# Designing a nanobody against a Chloroflexota thioredoxin-like protein

A helical tryptophan is the landmark of this site on a thioredoxin-like fold domain-containing protein from Chloroflexota. The binder is a nanobody, with three loops, CDR1 to CDR3, on a framework. All structures and binding effects here are computed, not measured.

Target sequence: MLPLRVYVSATCTVCKYTYELIERLRTIRPDYPVEVIDLDQDSSKRPAFVFGTPTYVVGETVIALGNPELSTLLAWLDHIARVSI

Starting nanobody: QVQLQESGGGLVQPGGSLRLSCAASGLTSSNYDASWYRQAPGKERELVATTPPLTGTTQYADSVKGRFTISRDNAKNTVSLQMNSLKPEDTAVYYCNLFQLRTGSPNEYWGQGTQVTVSS

Here is the predicted structure of the unmutated complex.
């Protein structure tokens, strides 16, 4: 499965909710690989298509700008897993 | 409400061809992944083909590579599966699946299925 990458930063006022959402996701789908990328610590890791934070990405596809509902995020991950052949 | 209608199934001899079609109504954009799945009697539903619209590449199950082609017409919101060189092992109910690439719910839609039977 392609990992979920979540880009965050110190200037992101809503990223505390991002961390809460990721913790809930890890509880429900402990098998799904999740990478949290803090752009203030690793600014060289910013892809050209990431313009703000939080940004949720699988492969090269932005699946959410801002914090999505947990059910929406799970539906995305389930879909990605099914079509990753 | 989004509704999917499959058509084009039927009975064909081995080596024959069929073209399945999936007409989507109620869609407001072409921003969706389109897929075909199939389920044979006594087997789990399996992915046959998928075509992402914005990134990634069209993918096929190994068992159908070179024989099946997925295509889409965004102006008509239709998705097709051209099936050539059909084998008895391709006998199944075929399902159209759309996954909308936007936040919100619901994101996923399924058709009712269309039967394909490959038999002499």
């Amino acid at each position: 499965m392609l990992p979920l990458r979540v880009y965050v930063s110190a200037t992101c006022t809503v990223c505390k909710y991002t961390y809460e959402l990721i913790e809930r996701l890890r509880t429900i789908r402990p098998d799904y690989p999740v990478e949290v990328i803090d752009l203030d610590q690793d600014s060289s890791k910013r892809p050209a298509f990431v313009f703000g934070t939080p940004t949720y990405v699988v492969g090269e596809t932005v699946i959410a700008l801002g914090n999505p509902e947990l059910s929406t995020l799970l539906a995305w991950l389930d879909h990605i897993a099914r079509v990753s052949i | 409400q989004v509704q999917l209608q499959e058509s084009g199934g039927g009975l064909v001899q081995p080596g024959g061809s069929l073209r399945l079609s999936c007409a989507a109504s109620g869609l407001t954009s072409s921003n969706y992944d389109a897929s075909w799945y199939r389920q044979a009697p006594g087997k789990e539903r399996e992915l046959v083909a998928t075509t992402p619209p914005l990134t990634g590449t069209t993918q096929y199950a190994d068992s159908v590579k070179g024989r099946f082609t997925i295509s889409r017409d965004n102006a008509k919101n239709t998705v097709s599966l051209q099936m050539n060189s059909l084998k008895p092992e391709d006998t199944a109910v075929y399902y159209c699946n759309l996954f909308q690439l936007r936040t919100g719910s619901p994101n996923e839609y399924w058709g009712q299925g269309t039967q394909v039977t490959v038999s002499s």

Numbering is sequential along each chain, without an antibody scheme. Initially, binder F99 and L101 rest on target W76, binder D33 hydrogen-bonds to target H79, and binder Y37 and E108 engage target R82. Each trial mutates the baseline, the best nanobody so far.

## F to N at position 99, G to N at position 104

How is binding expected to compare with the baseline? It is likely much impaired. In CDR3, F99 packs against target A75, W76 and H79, while G104 grazes target T72. The variant has no reliable pose. Losing the ring may be costly, but the two mutations cannot be separated.

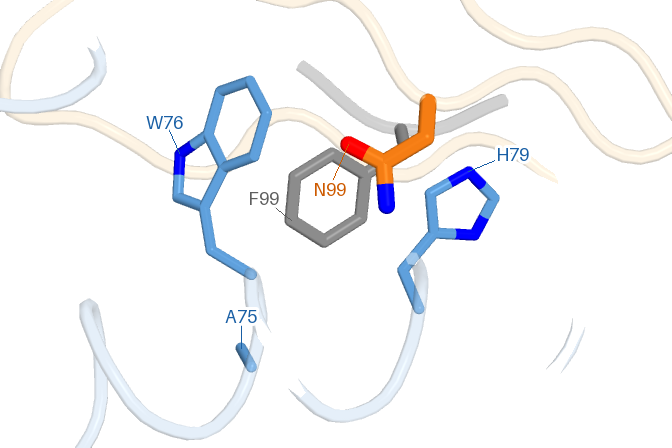
F to N at position 99 beside target A75, W76 and H79, with the old side chain gray, the new one orange and the target's residues blue. Each close-up shows one of several predicted models, with close polar atoms joined by dashes; the text follows the consensus of the predictions, so the two can differ.

## T to Y at position 50, T to F at position 103

Is this pair favourable for binding? It is predicted to be unfavourable. T50 in CDR2 sits against target V83, and T103 in CDR3 skims target I63, A64 and T72. The variant's placement is uncertain; either ring may be too bulky.

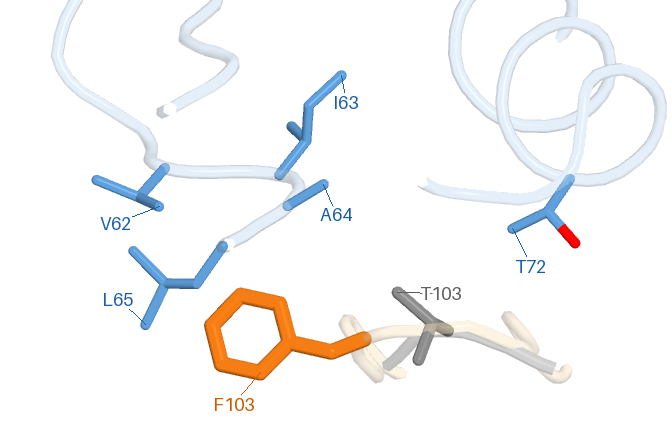
T to F at position 103 near target V62 to L65 and T72.

## T to V at positions 50 and 55

How well does the nanobody bind after these mutations? Probably about as well as before. In CDR2, V50 keeps threonine's shape and its contact with target V83. V55 gains packing on target W76 and I80, and the binder's L54 backbone hydrogen-bonds to target T61. The added contacts bring no evident benefit, and the baseline stays.

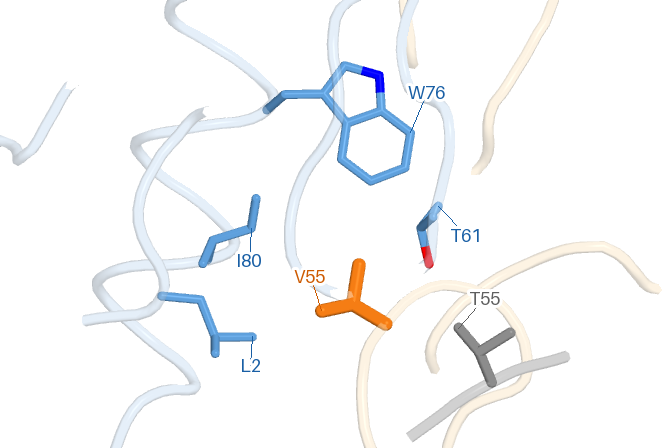
T to V at position 55 near target W76 and I80, with the old binder overlaid on the new pose.

## F to N at position 99, N to S at position 107

What is the likely effect? A loss in binding. The F99 ring leaves target A75, W76 and H79, and N107 in CDR3, which brushes target T72 and W76, is shortened. No dependable pose emerges. Suspicion again falls on position 99, though it is not changed alone.

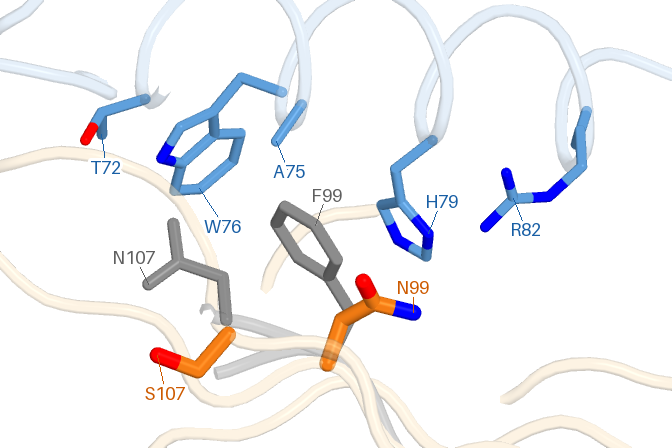
Both mutations, at 99 and 107, overlaid on the earlier pose near target T72, W76 and H79.

## R to E at position 102, T to I at position 103

Does this variant enhance binding? Yes, it is predicted to, and it becomes the baseline. CDR3 position 102 only brushes target W76 with either charge. I103 turns threonine's glancing contact into packing on target V62, I63 and A64, although binder Y37 loses its hydrogen bond to target R82. A nonpolar side chain plausibly suits this hydrophobic strand, but the charge reversal may also contribute.

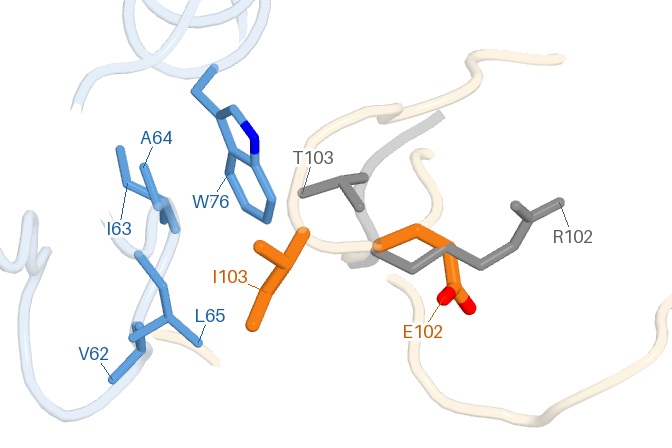
The mutations at 102 and 103 near target V62 to L65 and W76, with the old binder overlaid on the new pose.

## T to D at position 50, F to Q at position 99

How does the bound state respond? It is predicted to be strongly destabilised, with no trustworthy pose. A charge arrives where T50 meets nonpolar target V83, and an amide replaces the ring on target A75, W76 and H79. Either could be responsible.

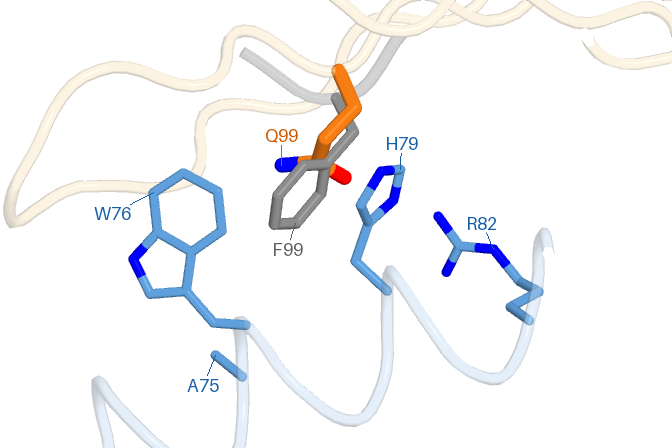
F to Q at position 99 beside target A75, W76, H79 and R82.

## L to I at position 54, I to F at position 103

How should binding compare with the baseline? It is likely impaired. In CDR2, I54 keeps leucine's contact with target I80 and adds W76. F103, however, holds only target V62, losing I63 and A64. A rigid ring may fit the strand less well than isoleucine, although neither mutation is isolated.

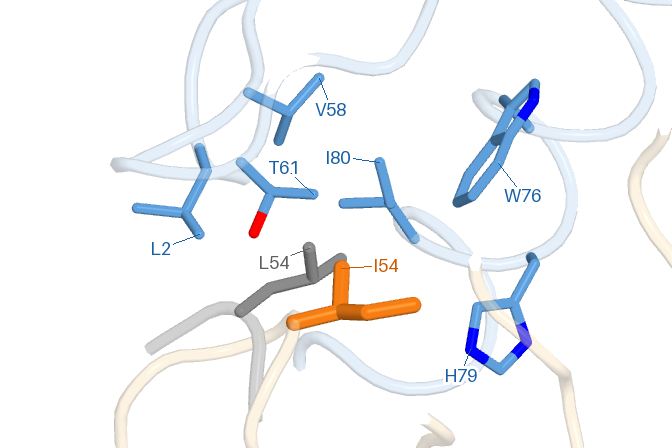
L to I at position 54 near target T61, W76 and I80.

## P to L at position 106

Is this mutation favourable? The prediction is unfavourable. P106 in CDR3 lies against target T72 and W76. Leucine keeps both and adds A75, while binder T55 gains target I80. The contacts do not explain the loss; perhaps proline's constrained backbone helps shape the loop.

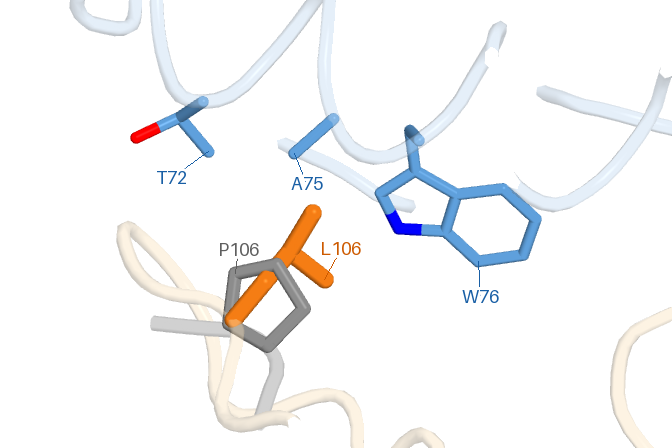
P to L at position 106 beside target T72, A75 and W76.

## Q to Y at position 59, P to Y at position 106

How well does this variant bind? Probably less well than before. In CDR2, Y59 adds target V83 to glutamine's contact with I85, but the binder's framework L47 loses that same I85. Y106 keeps target T72 and trades W76 for A75. Hydrogen bonds form from binder Y37 to target R82 and from the binder's S105 backbone to target W76, apparently without compensating. Losing proline may again matter.

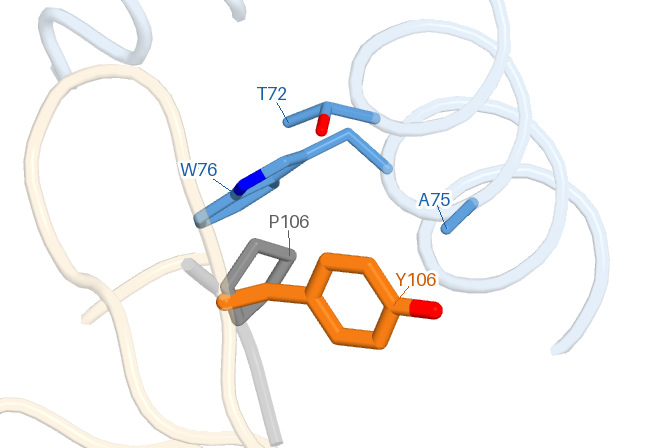
P to Y at position 106 beside target T72, A75 and W76.

## E to Y at position 108

What is the likely effect? A large loss in binding. E108 in CDR3 forms a salt bridge with target R82, and the variant cannot be placed with confidence. Tyrosine lacks the negative charge, which suggests that the ion pair anchors the complex.

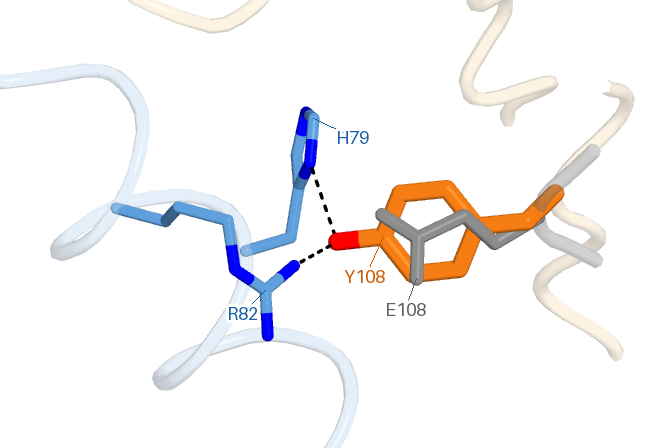
E to Y at position 108 beside target H79 and R82.

## L to P at position 54, G to D at position 104

Does this pair enhance binding? The prediction is yes, and both mutations join the baseline. P54 gives up leucine's packing on target I80. G104 only skims the target, whereas D104 makes a backbone-to-backbone hydrogen bond with target I63, packs on A64 and hydrogen-bonds to the L65 backbone. Binder Y37 also settles against target R82. Fastening CDR3 to the strand is a plausible cause, though proline may help too.

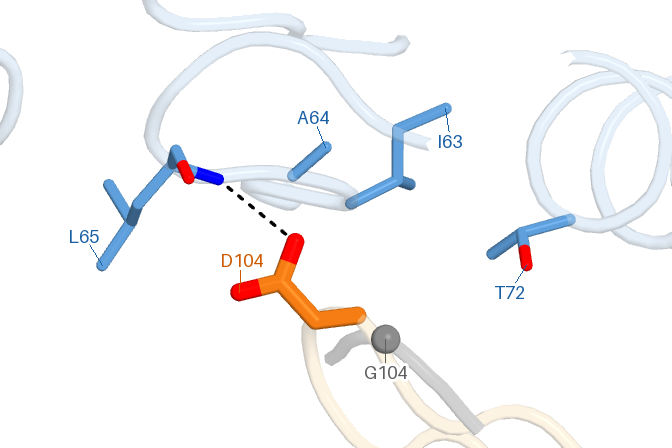
G to D at position 104 beside target I63, A64, L65 and T72.

## F to Q at position 99

What happens to the bound state? It is predicted to be greatly destabilised, with no credible pose. This time position 99 changes alone. A flexible, polar amide presumably cannot replace the broad nonpolar face that phenylalanine lays against target A75, W76 and H79.

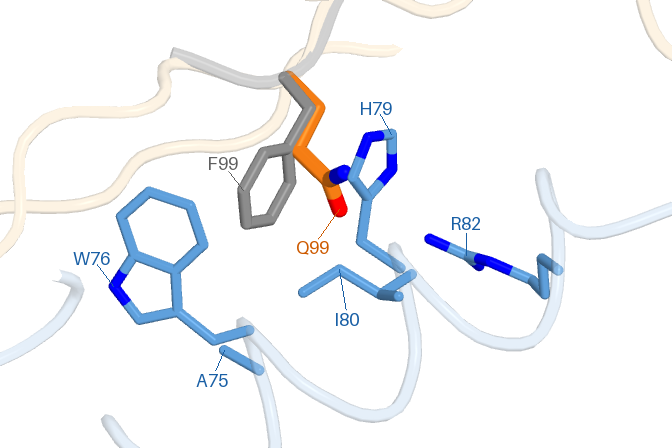
F to Q at position 99 overlaid on the earlier pose near target A75, W76 and H79.

## T to N at position 50, I to L at position 103

How is binding expected to change? It is likely much impaired. N50 still meets target V83. I103 now packs on target V62, A64 and L65, whereas L103 reaches I63 and L65. Binder D104 loses its backbone bond to target I63 and its packing on A64, and binder Y37 its packing on target R82. Leucine's different branching may displace the loop, though the more polar N50 could share the blame.

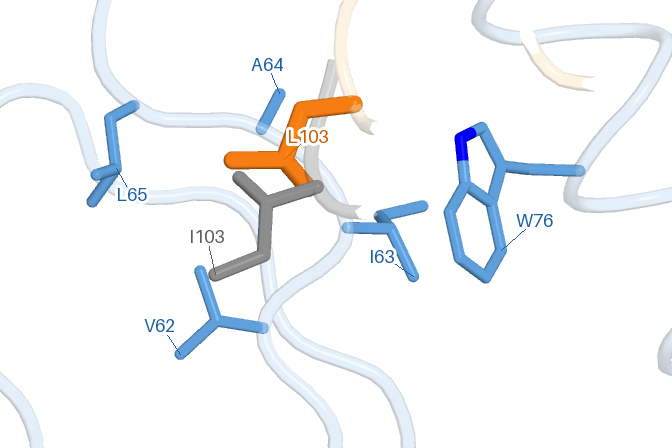
I to L at position 103 beside target V62 to L65 and W76.

## F to G at position 99, D to S at position 104

Are these mutations favourable? They are predicted to be highly unfavourable, and the pose is unresolved. Glycine leaves no side chain to cover target A75, W76 and H79, while serine shortens the residue bonded to the target's I63 and L65 backbone. Losing F99 could suffice, so little is learned about serine.

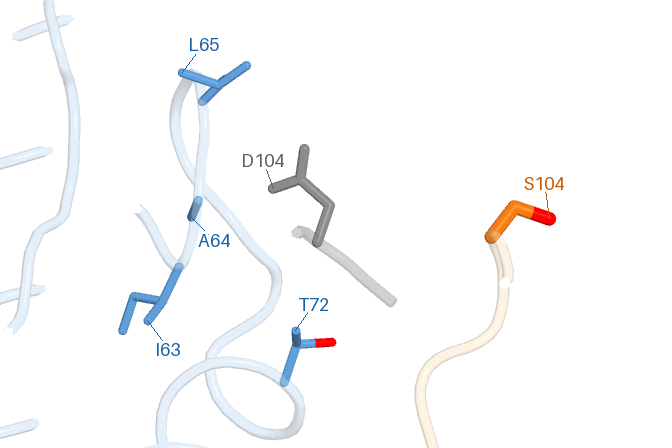
D to S at position 104 overlaid on the earlier pose near target I63, A64 and L65.

## D to N at position 104

How well does the nanobody bind now? Probably better than before, making this the baseline. N104 keeps aspartate's hydrogen bonds to the target's I63 and L65 backbone and its packing on A64, so the contacts alone do not explain the gain. A neutral amide may be easier to bury against a hydrophobic strand, and it can donate hydrogen bonds as well as accept them. Its earlier poor showing came alongside the loss of F99.

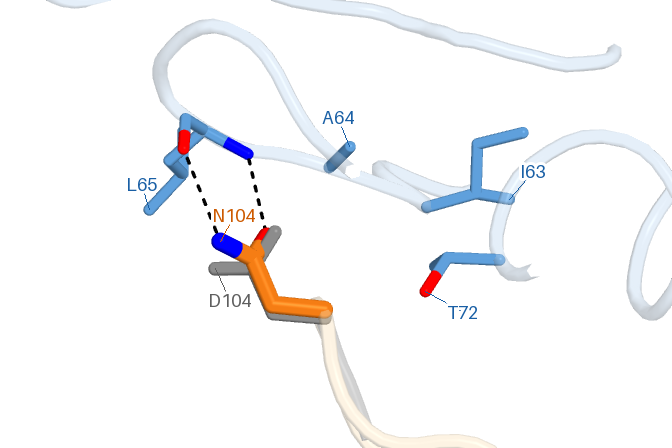
D to N at position 104 beside target I63, A64, L65 and T72.

## P to V at position 52, L to F at position 101

What is the likely effect? A large loss in binding. P52 in CDR2 has no lasting target contact, while L101 in CDR3 leans on target W76. With no reliable pose, this trial cannot distinguish altered loop shape from crowding at the tryptophan.

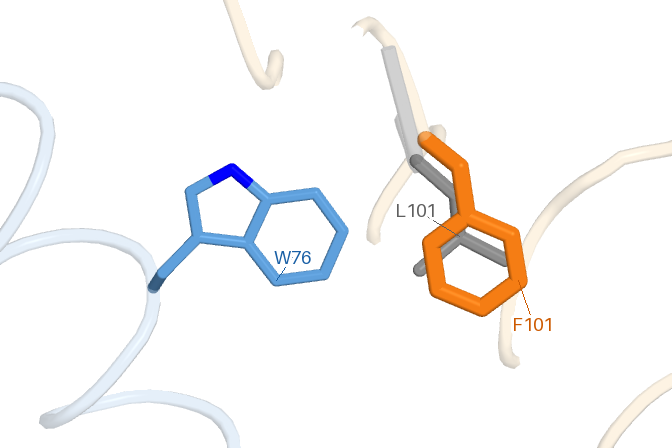
L to F at position 101 beside target W76.

## P to V at position 52

Does this mutation enhance binding? No, it is predicted to reduce it sharply. Neither residue steadily touches the target, yet binder Y37 loses its packing on target R82. Proline may act indirectly by holding CDR2 in shape. This mutation could account for the preceding loss by itself.

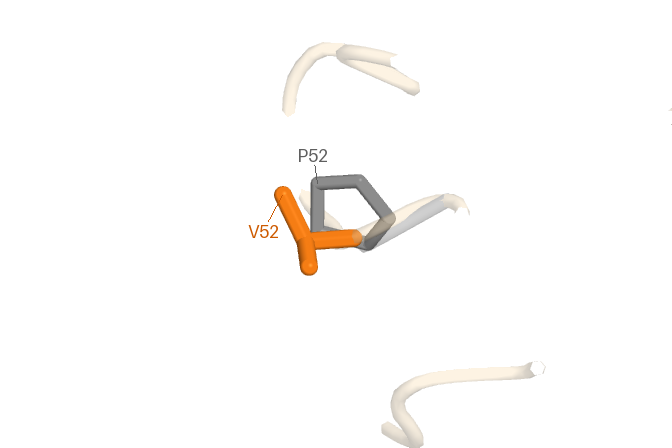
P to V at position 52, with no target residue close enough to draw.

## Q to V at position 100, L to F at position 101

How is the bound state affected? It is predicted to be strongly destabilised. CDR3 position 100 makes no steady target contact either way, and F101 rests on target W76 as leucine does. The contacts leave the loss unexplained; Q100 may support the loop from within.

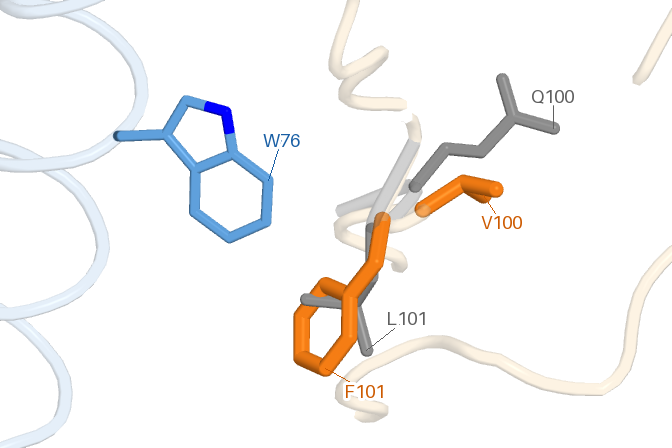
Q to V at position 100 and L to F at position 101 near target W76.

## A to G at position 34, L to F at position 101

How should binding compare with the baseline? It is likely comparable, and the baseline stays. Position 34 in CDR1 has no steady target contact before or after, and F101 keeps target W76. Phenylalanine thus seems tolerable, pointing to valine at position 100 in the previous loss, unless G34 compensates here.

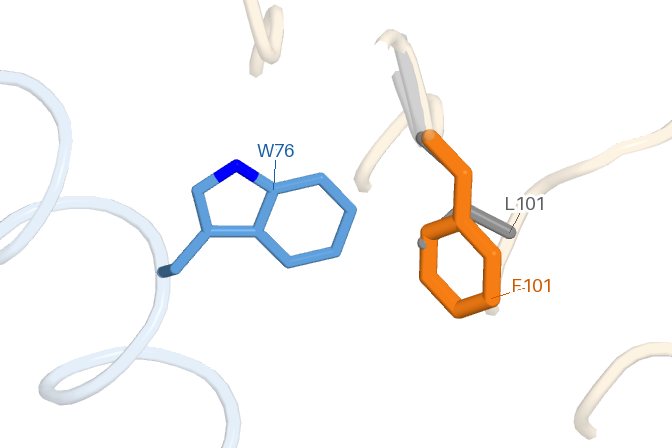
L to F at position 101 beside target W76.

## The best design

The best design carries L to P at position 54, R to E at position 102, T to I at position 103 and G to N, by way of D, at position 104. It is predicted to bind far better than the start, with moderate confidence in the modelled interface.

Final nanobody: QVQLQESGGGLVQPGGSLRLSCAASGLTSSNYDASWYRQAPGKERELVATTPPPTGTTQYADSVKGRFTISRDNAKNTVSLQMNSLKPEDTAVYYCNLFQLEINSPNEYWGQGTQVTVSS

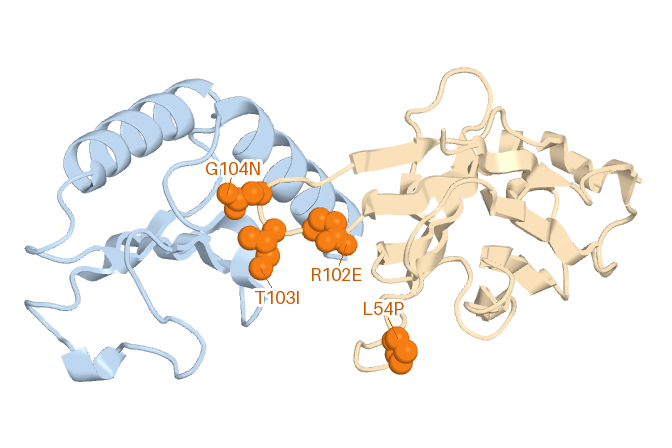
The final complex, target pale blue and binder pale orange, with side chains that differ from the start as orange spheres.

## What this target wants

On the target helix, the predictions favour binder F99 over A75, W76 and H79, a nonpolar residue at 101 against W76, and the acidic E108 paired with R82. Binder D33 and Y37 add hydrogen bonds to target H79 and R82, though neither is tested. Binder L47, T50 and Q59 cover target V83 and I85, with a small threonine or valine apparently suiting position 50.

Along the target strand from V62 to L65, the predictions favour isoleucine at binder position 103 and a hydrogen-bonding residue at 104, with neutral asparagine ahead of aspartate.

They argue against polar or tiny residues at binder position 99, losing the charge at 108, and replacing P52 or P106. With less certainty, they disfavour rings or leucine at 103, valine at 100, and bulky, charged or amide side chains at 50. Extra contacts alone do not ensure better predicted binding, and a residue away from the target can still matter.